# Fitting a helical minibinder to an N-acetyltransferase domain

The surface that the binder covered on its target, an N-acetyltransferase domain-containing protein, was a stretch of β-strands bordered by loops and helices. It offered aromatic and aliphatic side chains for packing, interspersed with polar groups and accessible backbone.

Target sequence: MIVRRATVADLEQLAVLFDEYRQFYGASSNLKLSHQFLQQRFENHESVIFIHVKDEVITGFILLYLGFSSVACTTYYILDDVYVTPVYRRQGSAKQLIDTAIHFARHNNALRISLQTQNNNYQSHQLYEQMGFIKDNEFQTYHCFLK

Starting binder, 94 residues: LEGMTQAELAALEAELKREQAAIQAQLRPLLMRLHAVKVERQRYIAQGDDGDDNQRAQDELSRRIAALEAEIYALLRPLNAVRYEIWDVQQAMS

The two are predicted to dock like this:
């Protein structure tokens, strides 16, 4: 059981899991869209993806985006997605994925890893705080949805 | 990376880290310029003047911000690739 970076060779399995993740958050299944989205991230070097693998099966993933801060004049990472298949939950897989992402970001001198999580997701709040994340109480998020 | 000695892996890591540093050196002045343009745009916003000249200044600065962001993203992509390569070398060394 290992955590490693994803490559394009992992795309077929990862797309299935990413499609499950999207459905978990209320999207309809669309494997073609999930595959194309991930393929573009790999081809364009826009993301950092680590996968949790057991017996050659991808059981979870974490997706980061590389961002930058003009105020700090440096780069940071955005943890956009972390997902573990239900069968392998509560075995420390999410913690291993997040720990790997933190290790990767630290070794690359990133300013921070930032994320957003739902207000009522108390288990994730506990996990992130145990791993050293600090809740931001200084800023609010506003959205202008565009039709 | 298969078949590389620890000395060869260390040499490759050092070369990749130099490439990373070169990209970061290109990013630094762009990030500084982006910050300066954002500060300048905020000055026009904070004036509260909704006249045509003020709006045109904000629009021009917004276009400059978008252009700078495009340049920065063009460097972020090879930076991301080099960071992956460094990770792979470090895993092979451990």
């Amino acid at each position: 059981m290992i955590v490693r970076r994803a490559t394009v060779a992992d795309l077929e399995q990862l797309a299935v899991l990413f499609d499950e993740y999207r459905q978990f958050y209320g999207a309809s299944s669309n494997l073609k869209l999930s595959h194309q989205f991930l393929q573009q991230r790999f081809e364009n070097h826009e993301s950092v993806i680590f996968i949790h693998v057991k017996d050659e099966v991808i059981t979870g993933f974490i997706l980061l985006y590389l961002g930058f801060s003009s105020v700090a004049c440096t780069t940071y990472y955005i943890l956009d997605d972390v997902y573990v298949t239900p069968v392998y939950r509560r075995q420390g897989s999410a913690k291993q994925l997040i720990d790997t992402a933190i290790h990767f970001a630290r070794h690359n001198n990133a300013l921070r890893i930032s994320l957003q999580t739902q207000n009522n997701n108390y288990q994730s709040h506990q996990l992130y705080e145990q791993m050293g994340f600090i809740k931001d109480n200084e800023f609010q998020t506003y959205h202008c949805f565009l039709k | 990376l298969e078949g590389m000695t620890q000395a060869e892996l260390a040499a490759l890591e050092a070369e990749l880290k130099r490439e990373q540093a070169a990209i970061q050196a290109q990013l630094r002045p762009l990030l500084m310029r982006l910050h300066a343009v954002k500060v300048e745009r905020q000055r026009y916003i904070a004036q509260g003047d909704d006249g045509d000249d003020n709006q045109r200044a904000q629009d021009e600065l917004s276009r400059r911000i978008a252009a700078l962001e495009a340049e920065i993203y063009a460097l972020l992509r090879p930076l991301n690739a080099v960071r992956y390569e460094i990770w792979d070398v470090q895993q092979a060394m451990s």

Every structure here was predicted, and every outcome came from comparing computed interfaces, with nothing measured.

In the starting model, L31, L34 and H35 of binder helix 1 lay against the target segment from F68 to T74. Binder helix 2 ran from target F68, past L66 and Y77, to a patch around F50 and F104. Each mutant was made from the baseline, meaning the best design up to that point, and compared with it.

## The middle of helix 2 and the neighbouring helix 1

After L31F+R83N, the binder was predicted to bind more tightly. On helix 1, F31 kept the leucine's contacts with target F68, C73 and T74 and also reached T75. On helix 2, R83 had hydrogen-bonded to target T75, Y77 and the N108 backbone; the shorter N83 kept the Y77 bond and rested against F104 and N108.

Nearby, binder Q20 gained a hydrogen bond to target N108, while binder N80 gained one to target Y77 and packed against L66. The helices may have settled more snugly, though neither mutation could be credited alone. This mutant became the baseline.

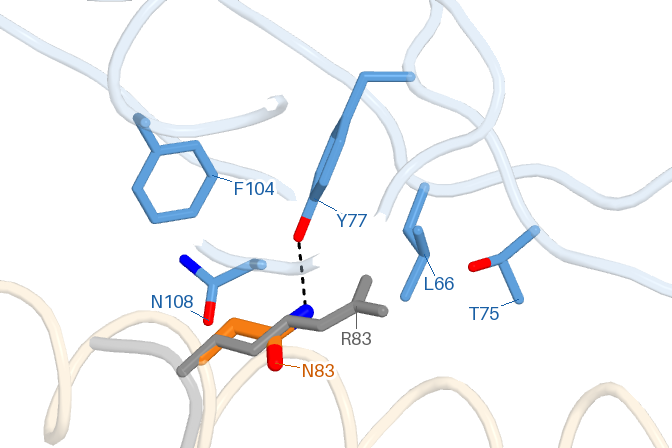
R83N, with the old side chain in gray, the new one in orange, and target residues including T75, Y77 and N108 in blue. Only one of the repeated predictions is pictured each time, with dashes for its possible hydrogen bonds; the discussion ignores those that don't recur across predictions.

When L76F+N83F was applied, predicted binding weakened sharply. In the baseline, binder L76 lay against target L66 and F68, and N83 bonded to target Y77. The mutant could not be placed reliably on the target. The added rings may have crowded helix 2, and phenylalanine could not supply the asparagine's hydrogen bond.

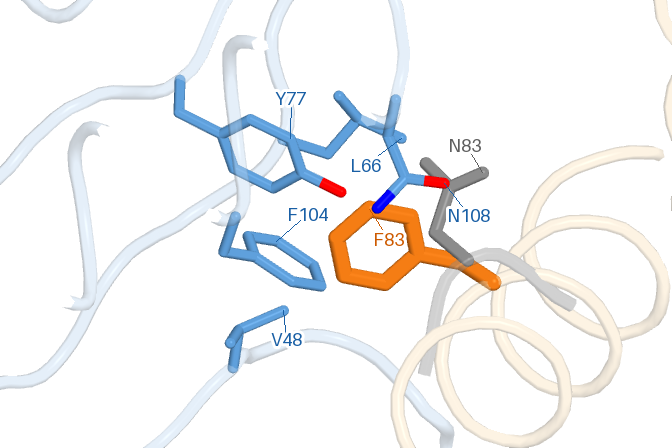
N83F laid onto the earlier design's pose, beside target Y77, F104 and N108.

Checked in silico, Q20I+F31T looked like a large downgrade. No trustworthy bound arrangement emerged. Isoleucine lacked the amide with which binder Q20 had bonded to target N108, and threonine was probably too small to replace the ring against target F68 and C73 to T75. Either change to helix 1 could have been responsible.

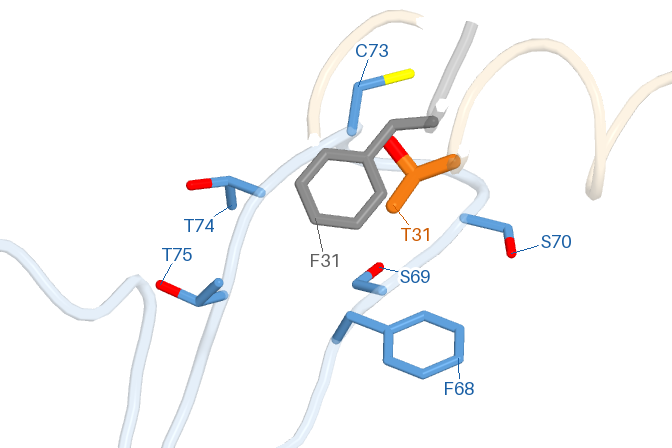
F31T beside target F68, C73, T74 and T75.

It was K38D+L79F that came next, and the result was predicted to bind far more loosely than the baseline. Binder K38, on helix 1, had only grazed target S70, while L79, on helix 2, had rested on target L66. With no dependable model of the complex, the effects of charge reversal and added bulk could not be separated.

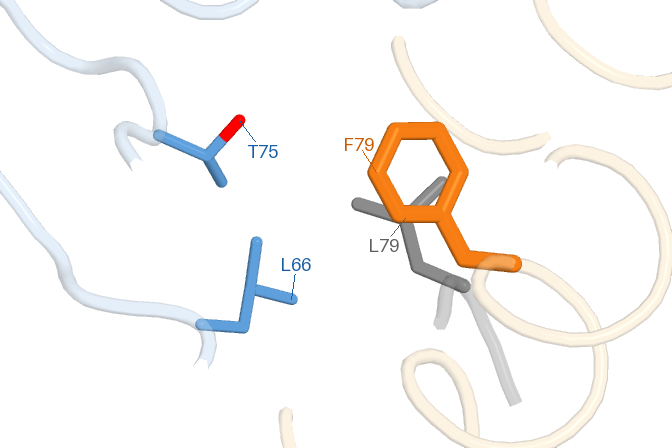
L79F beside target L66 and T75.

What L34F produced was essentially unaltered predicted binding. Leucine and phenylalanine at this helix 1 position both lay against target F68 and S70. The ring apparently had room but found no new partner, and the baseline kept L34.

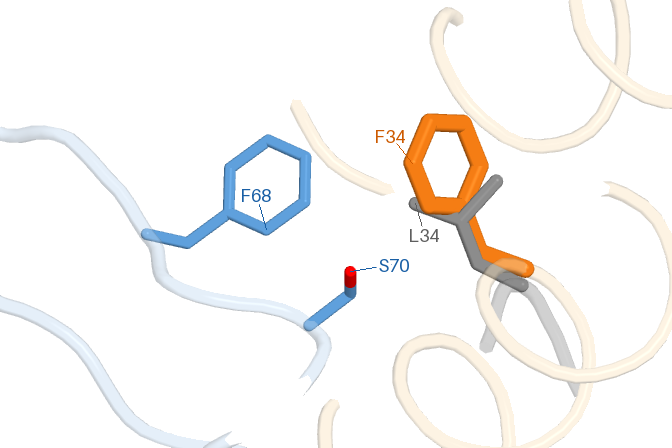
L34F beside target F68 and S70.

## Helix 2 along the target's strands and flanking helix

After W87I, the binder was expected to bind far more loosely. The tryptophan, late in helix 2, had nestled among target F50, T100, H103 and F104, bridging a strand and a helix. With isoleucine, the binder's placement became uncertain. Since this mutation came alone, it suggested that the broad indole ring was an anchor that a small hydrophobic group could not replace.

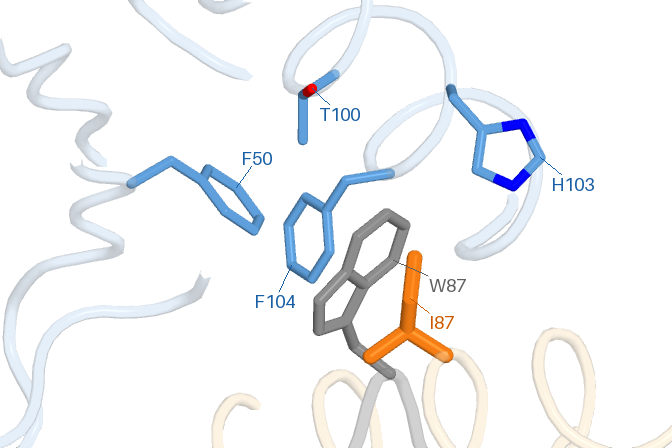
W87I among target F50, T100, H103 and F104.

When L79F+N83Q was applied, the hold on the target was expected to weaken greatly. Binder L79 had touched target L66, and N83 had bonded to target Y77, but the mutant gave no reliable complex for comparison. Glutamine's extra carbon may have misplaced the amide. L79F was also suspect, having now appeared in two poor mutants, though never alone.

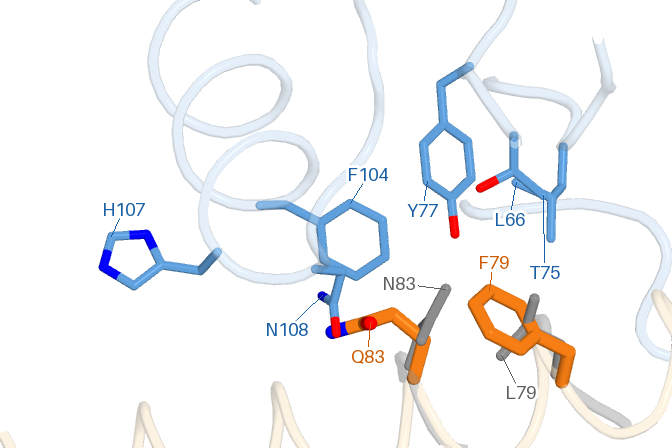
L79F+N83Q laid onto the earlier design's pose, near target L66, T75, Y77 and N108.

Checked computationally, N80Q looked like a downgrade. Binder N80, in the middle of the interface, had hydrogen-bonded to the backbone of target H45 and S47. Glutamine retained the contacts with target L66 and Y77 and added V48, but lost those backbone bonds. Hydrogen bonds depend on distance and angle, so the same amide on a longer arm probably fitted less well.

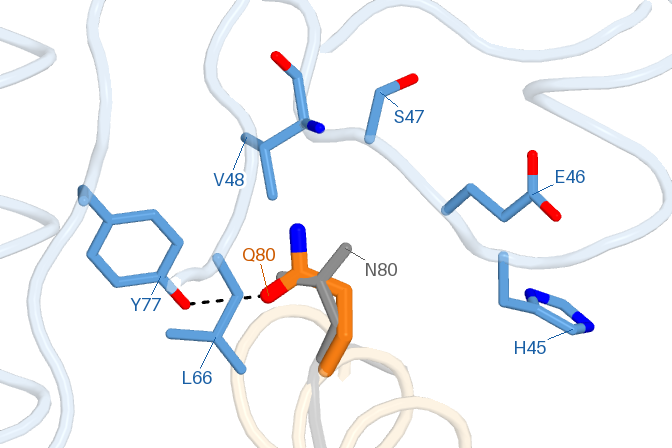
N80Q beside target H45, S47, V48, L66 and Y77.

It was L76M+Q90R that was evaluated next, and it gave a tighter predicted binder than the baseline. M76 kept the leucine's packing against target L66 and F68 and extended to G67, perhaps because an unbranched, flexible chain could follow the strand. Farther along helix 2, R90 lay against target H107, which glutamine had merely brushed. Both mutations were carried forward, with their separate contributions unresolved.

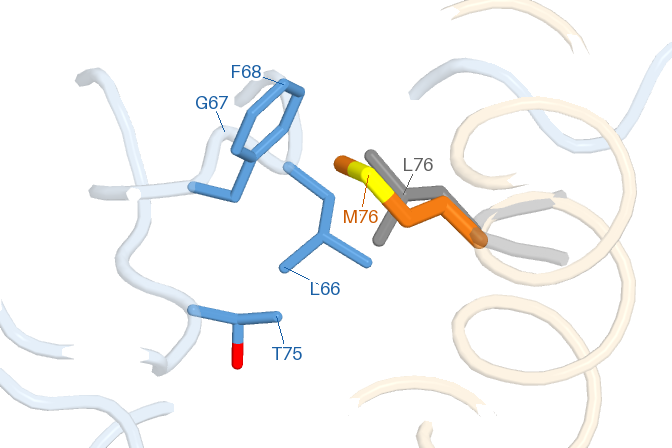
L76M beside target L66, G67, F68 and T75.

What L79I produced in the model was weaker binding. Either side chain touched target L66, but contacts shifted elsewhere: binder F31 lost target T74 and T75, and binder L34 lost target F68. New contacts, from binder K17, F31 and R77 to target H107, S70 and H45 respectively, apparently did not compensate. Isoleucine branches close to the backbone, which may have nudged the helices out of position.

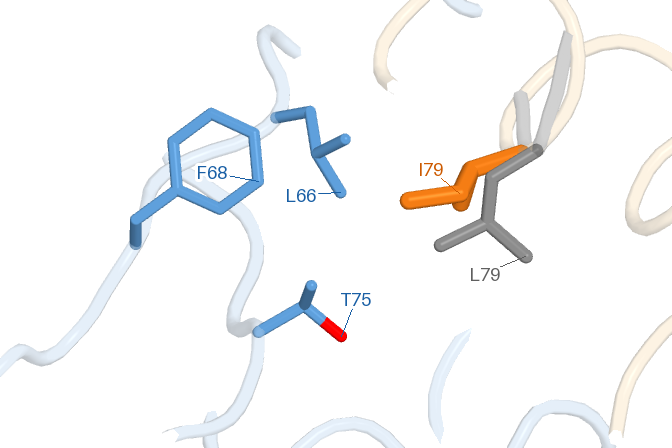
L79I beside target L66, F68 and T75.

After N80I, the binder was predicted to hold the target much more loosely. Isoleucine packed against target E46 and L66 but could not make the asparagine's hydrogen bonds to H45, S47 and Y77. Binder R77 also traded its salt bridge with target E46 for a bond to the N44 backbone. Hydrophobic contact seemed a poor substitute for this polar network.

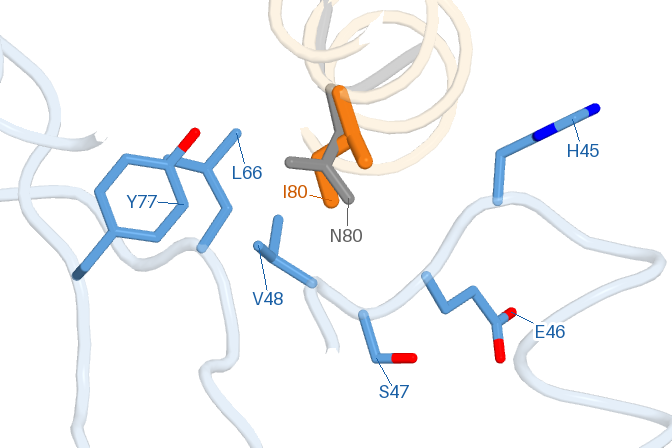
N80I beside target H45, E46, S47, L66 and Y77.

When K17Y+N83L was introduced, expected binding fell steeply, and the binder found no convincing position on the target. K17, on helix 1, had scarcely reached target H107, whereas N83 had bonded to target Y77. Leucine resembles asparagine in size but cannot make that bond, a plausible cause, although the tyrosine could not be ruled out.

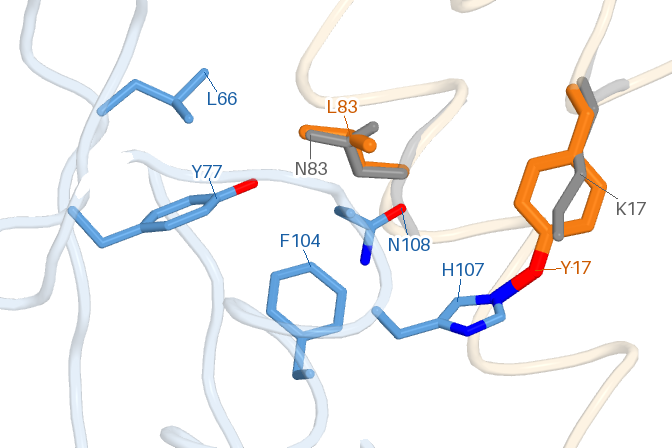
K17Y+N83L near target Y77, F104, H107 and N108.

Checked in silico, N80W looked like a severe downgrade. The complex was too uncertain for its contacts to be read. A bulky indole probably could not fit where the binder's asparagine had tucked between the target's H45 and S47 backbone, L66 and Y77.

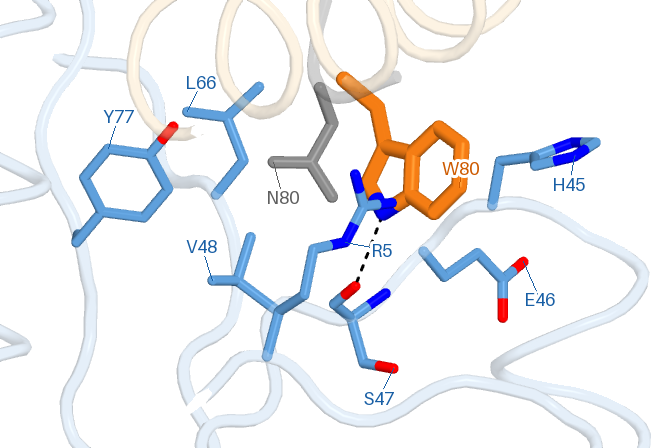
N80W beside target H45, S47, L66 and Y77.

It was Y84I that was tested next, and the resulting binder was predicted to be far tighter than the baseline. The helix 2 tyrosine had lain against target R5 and V48 and bonded to the I49 backbone. Isoleucine gave up that bond, kept the packing and reached target F104.

Binder M76 and W87 also gained contact with target T75 and H103 respectively, while binder N83 lost its packing against target F104, and D88 its packing against target R5. A compact hydrophobic side chain may have seated the helix well enough to outweigh these losses. Y84I joined the baseline.

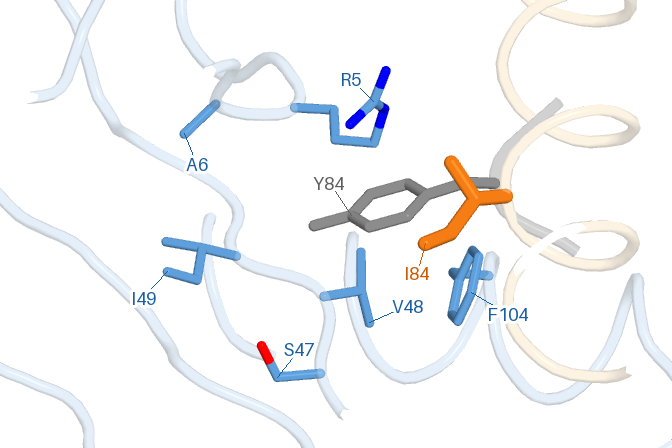
Y84I among target R5, V48, I49 and F104.

What N80Y+N83D produced was much weaker computed binding. Y80 spread across target H45 to V48, Y65, L66 and Y77, bonding to the E46 and L66 backbone in place of the asparagine's partners. D83 still bonded to target Y77 and N108, but brought a negative charge that may have been costly to bury. Although binder Q24 and L79 gained contact with target T75, binder M76 lost target G67 and T75, and L34 lost target F68. The tyrosine's wide reach was evidently no guarantee of a better overall fit.

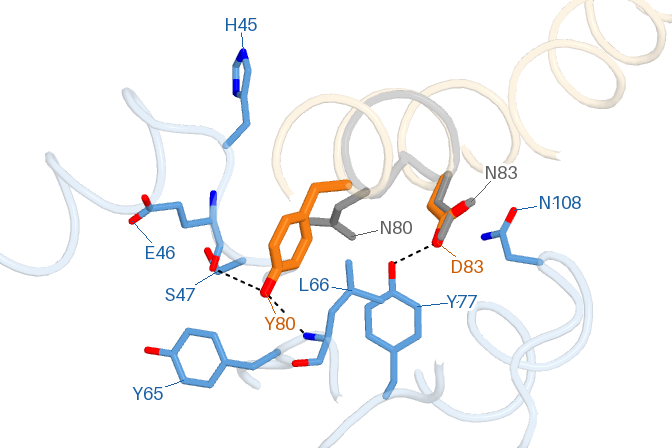
N80Y+N83D near target H45, E46, S47, L66, Y77 and N108.

## The flanks of the interface

After Q20K+D88V, the binder was expected to bind more loosely. On helix 1, K20 preserved the hydrogen bond to target N108 and added one to its backbone. On helix 2, valine abolished the salt bridge from D88 to target R5 and hardly reached that arginine, while neighbouring W87 lost contact with target T100. The missing charge pair seemed the likelier cause, though it was not tested alone.

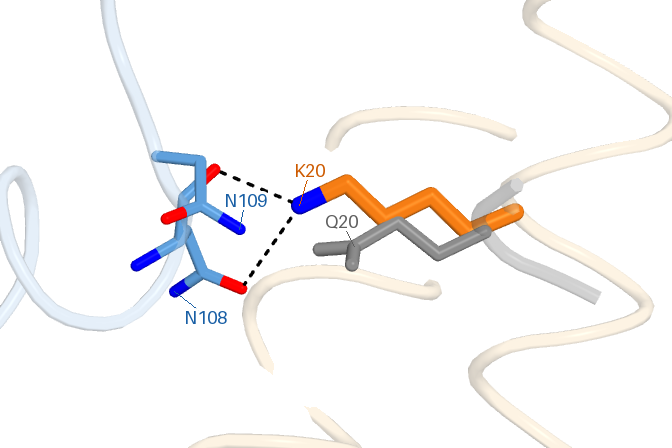
Q20K beside target N108 and N109.

When F31L+R90E was applied, binding was expected to persist about unchanged. L31 kept target F68, C73 and T74, exchanging T75 for S70, and E90 lay against target H107 as arginine had. Unless opposing effects cancelled, position 31 did not require a ring, nor position 90 a positive charge. The baseline retained F31 and R90.

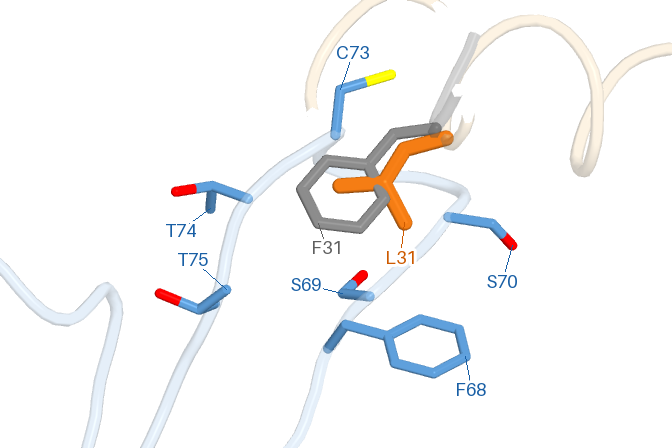
F31L beside target F68, S70, C73, T74 and T75.

## The whole interface

The best design overall carried L31F+L76M+R83N+Y84I+Q90R. Its interface was modelled with confidence, and it was predicted to bind far better than the starting design.

Final sequence: LEGMTQAELAALEAELKREQAAIQAQLRPLFMRLHAVKVERQRYIAQGDDGDDNQRAQDELSRRIAALEAEIYALMRPLNAVNIEIWDVRQAMS

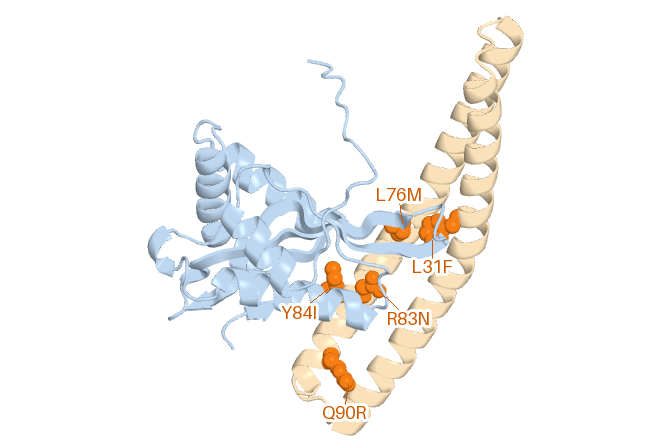
The whole final complex, with the target in pale blue, the binder in pale orange, and side chains that differ from the start as orange spheres.

The predictions favored small polar residues at the centre of the binder's interface. Asparagine at 80, bonding to target Y77 and the H45 and S47 backbone, outperformed every replacement. Asparagine was also favored at 83, facing target Y77 and N108, although that position was only ever changed alongside another.

Around this centre, they favored well-fitted hydrophobic side chains: tryptophan at 87 against target F50 and F104, isoleucine at 84 against V48 and F104, and leucine at 79 against L66. The target's F68 region suited methionine at binder position 76, on paired evidence, and accepted leucine or phenylalanine at 31 and 34. At the edge, the predictions supported keeping aspartate at 88 opposite target R5, while position 90 appeared to tolerate either charge. They argued against lengthening, enlarging or removing the amide at 80, shrinking 87 and placing isoleucine at 79, and, less certainly, against phenylalanine at 76, 79 or 83 and threonine at 31.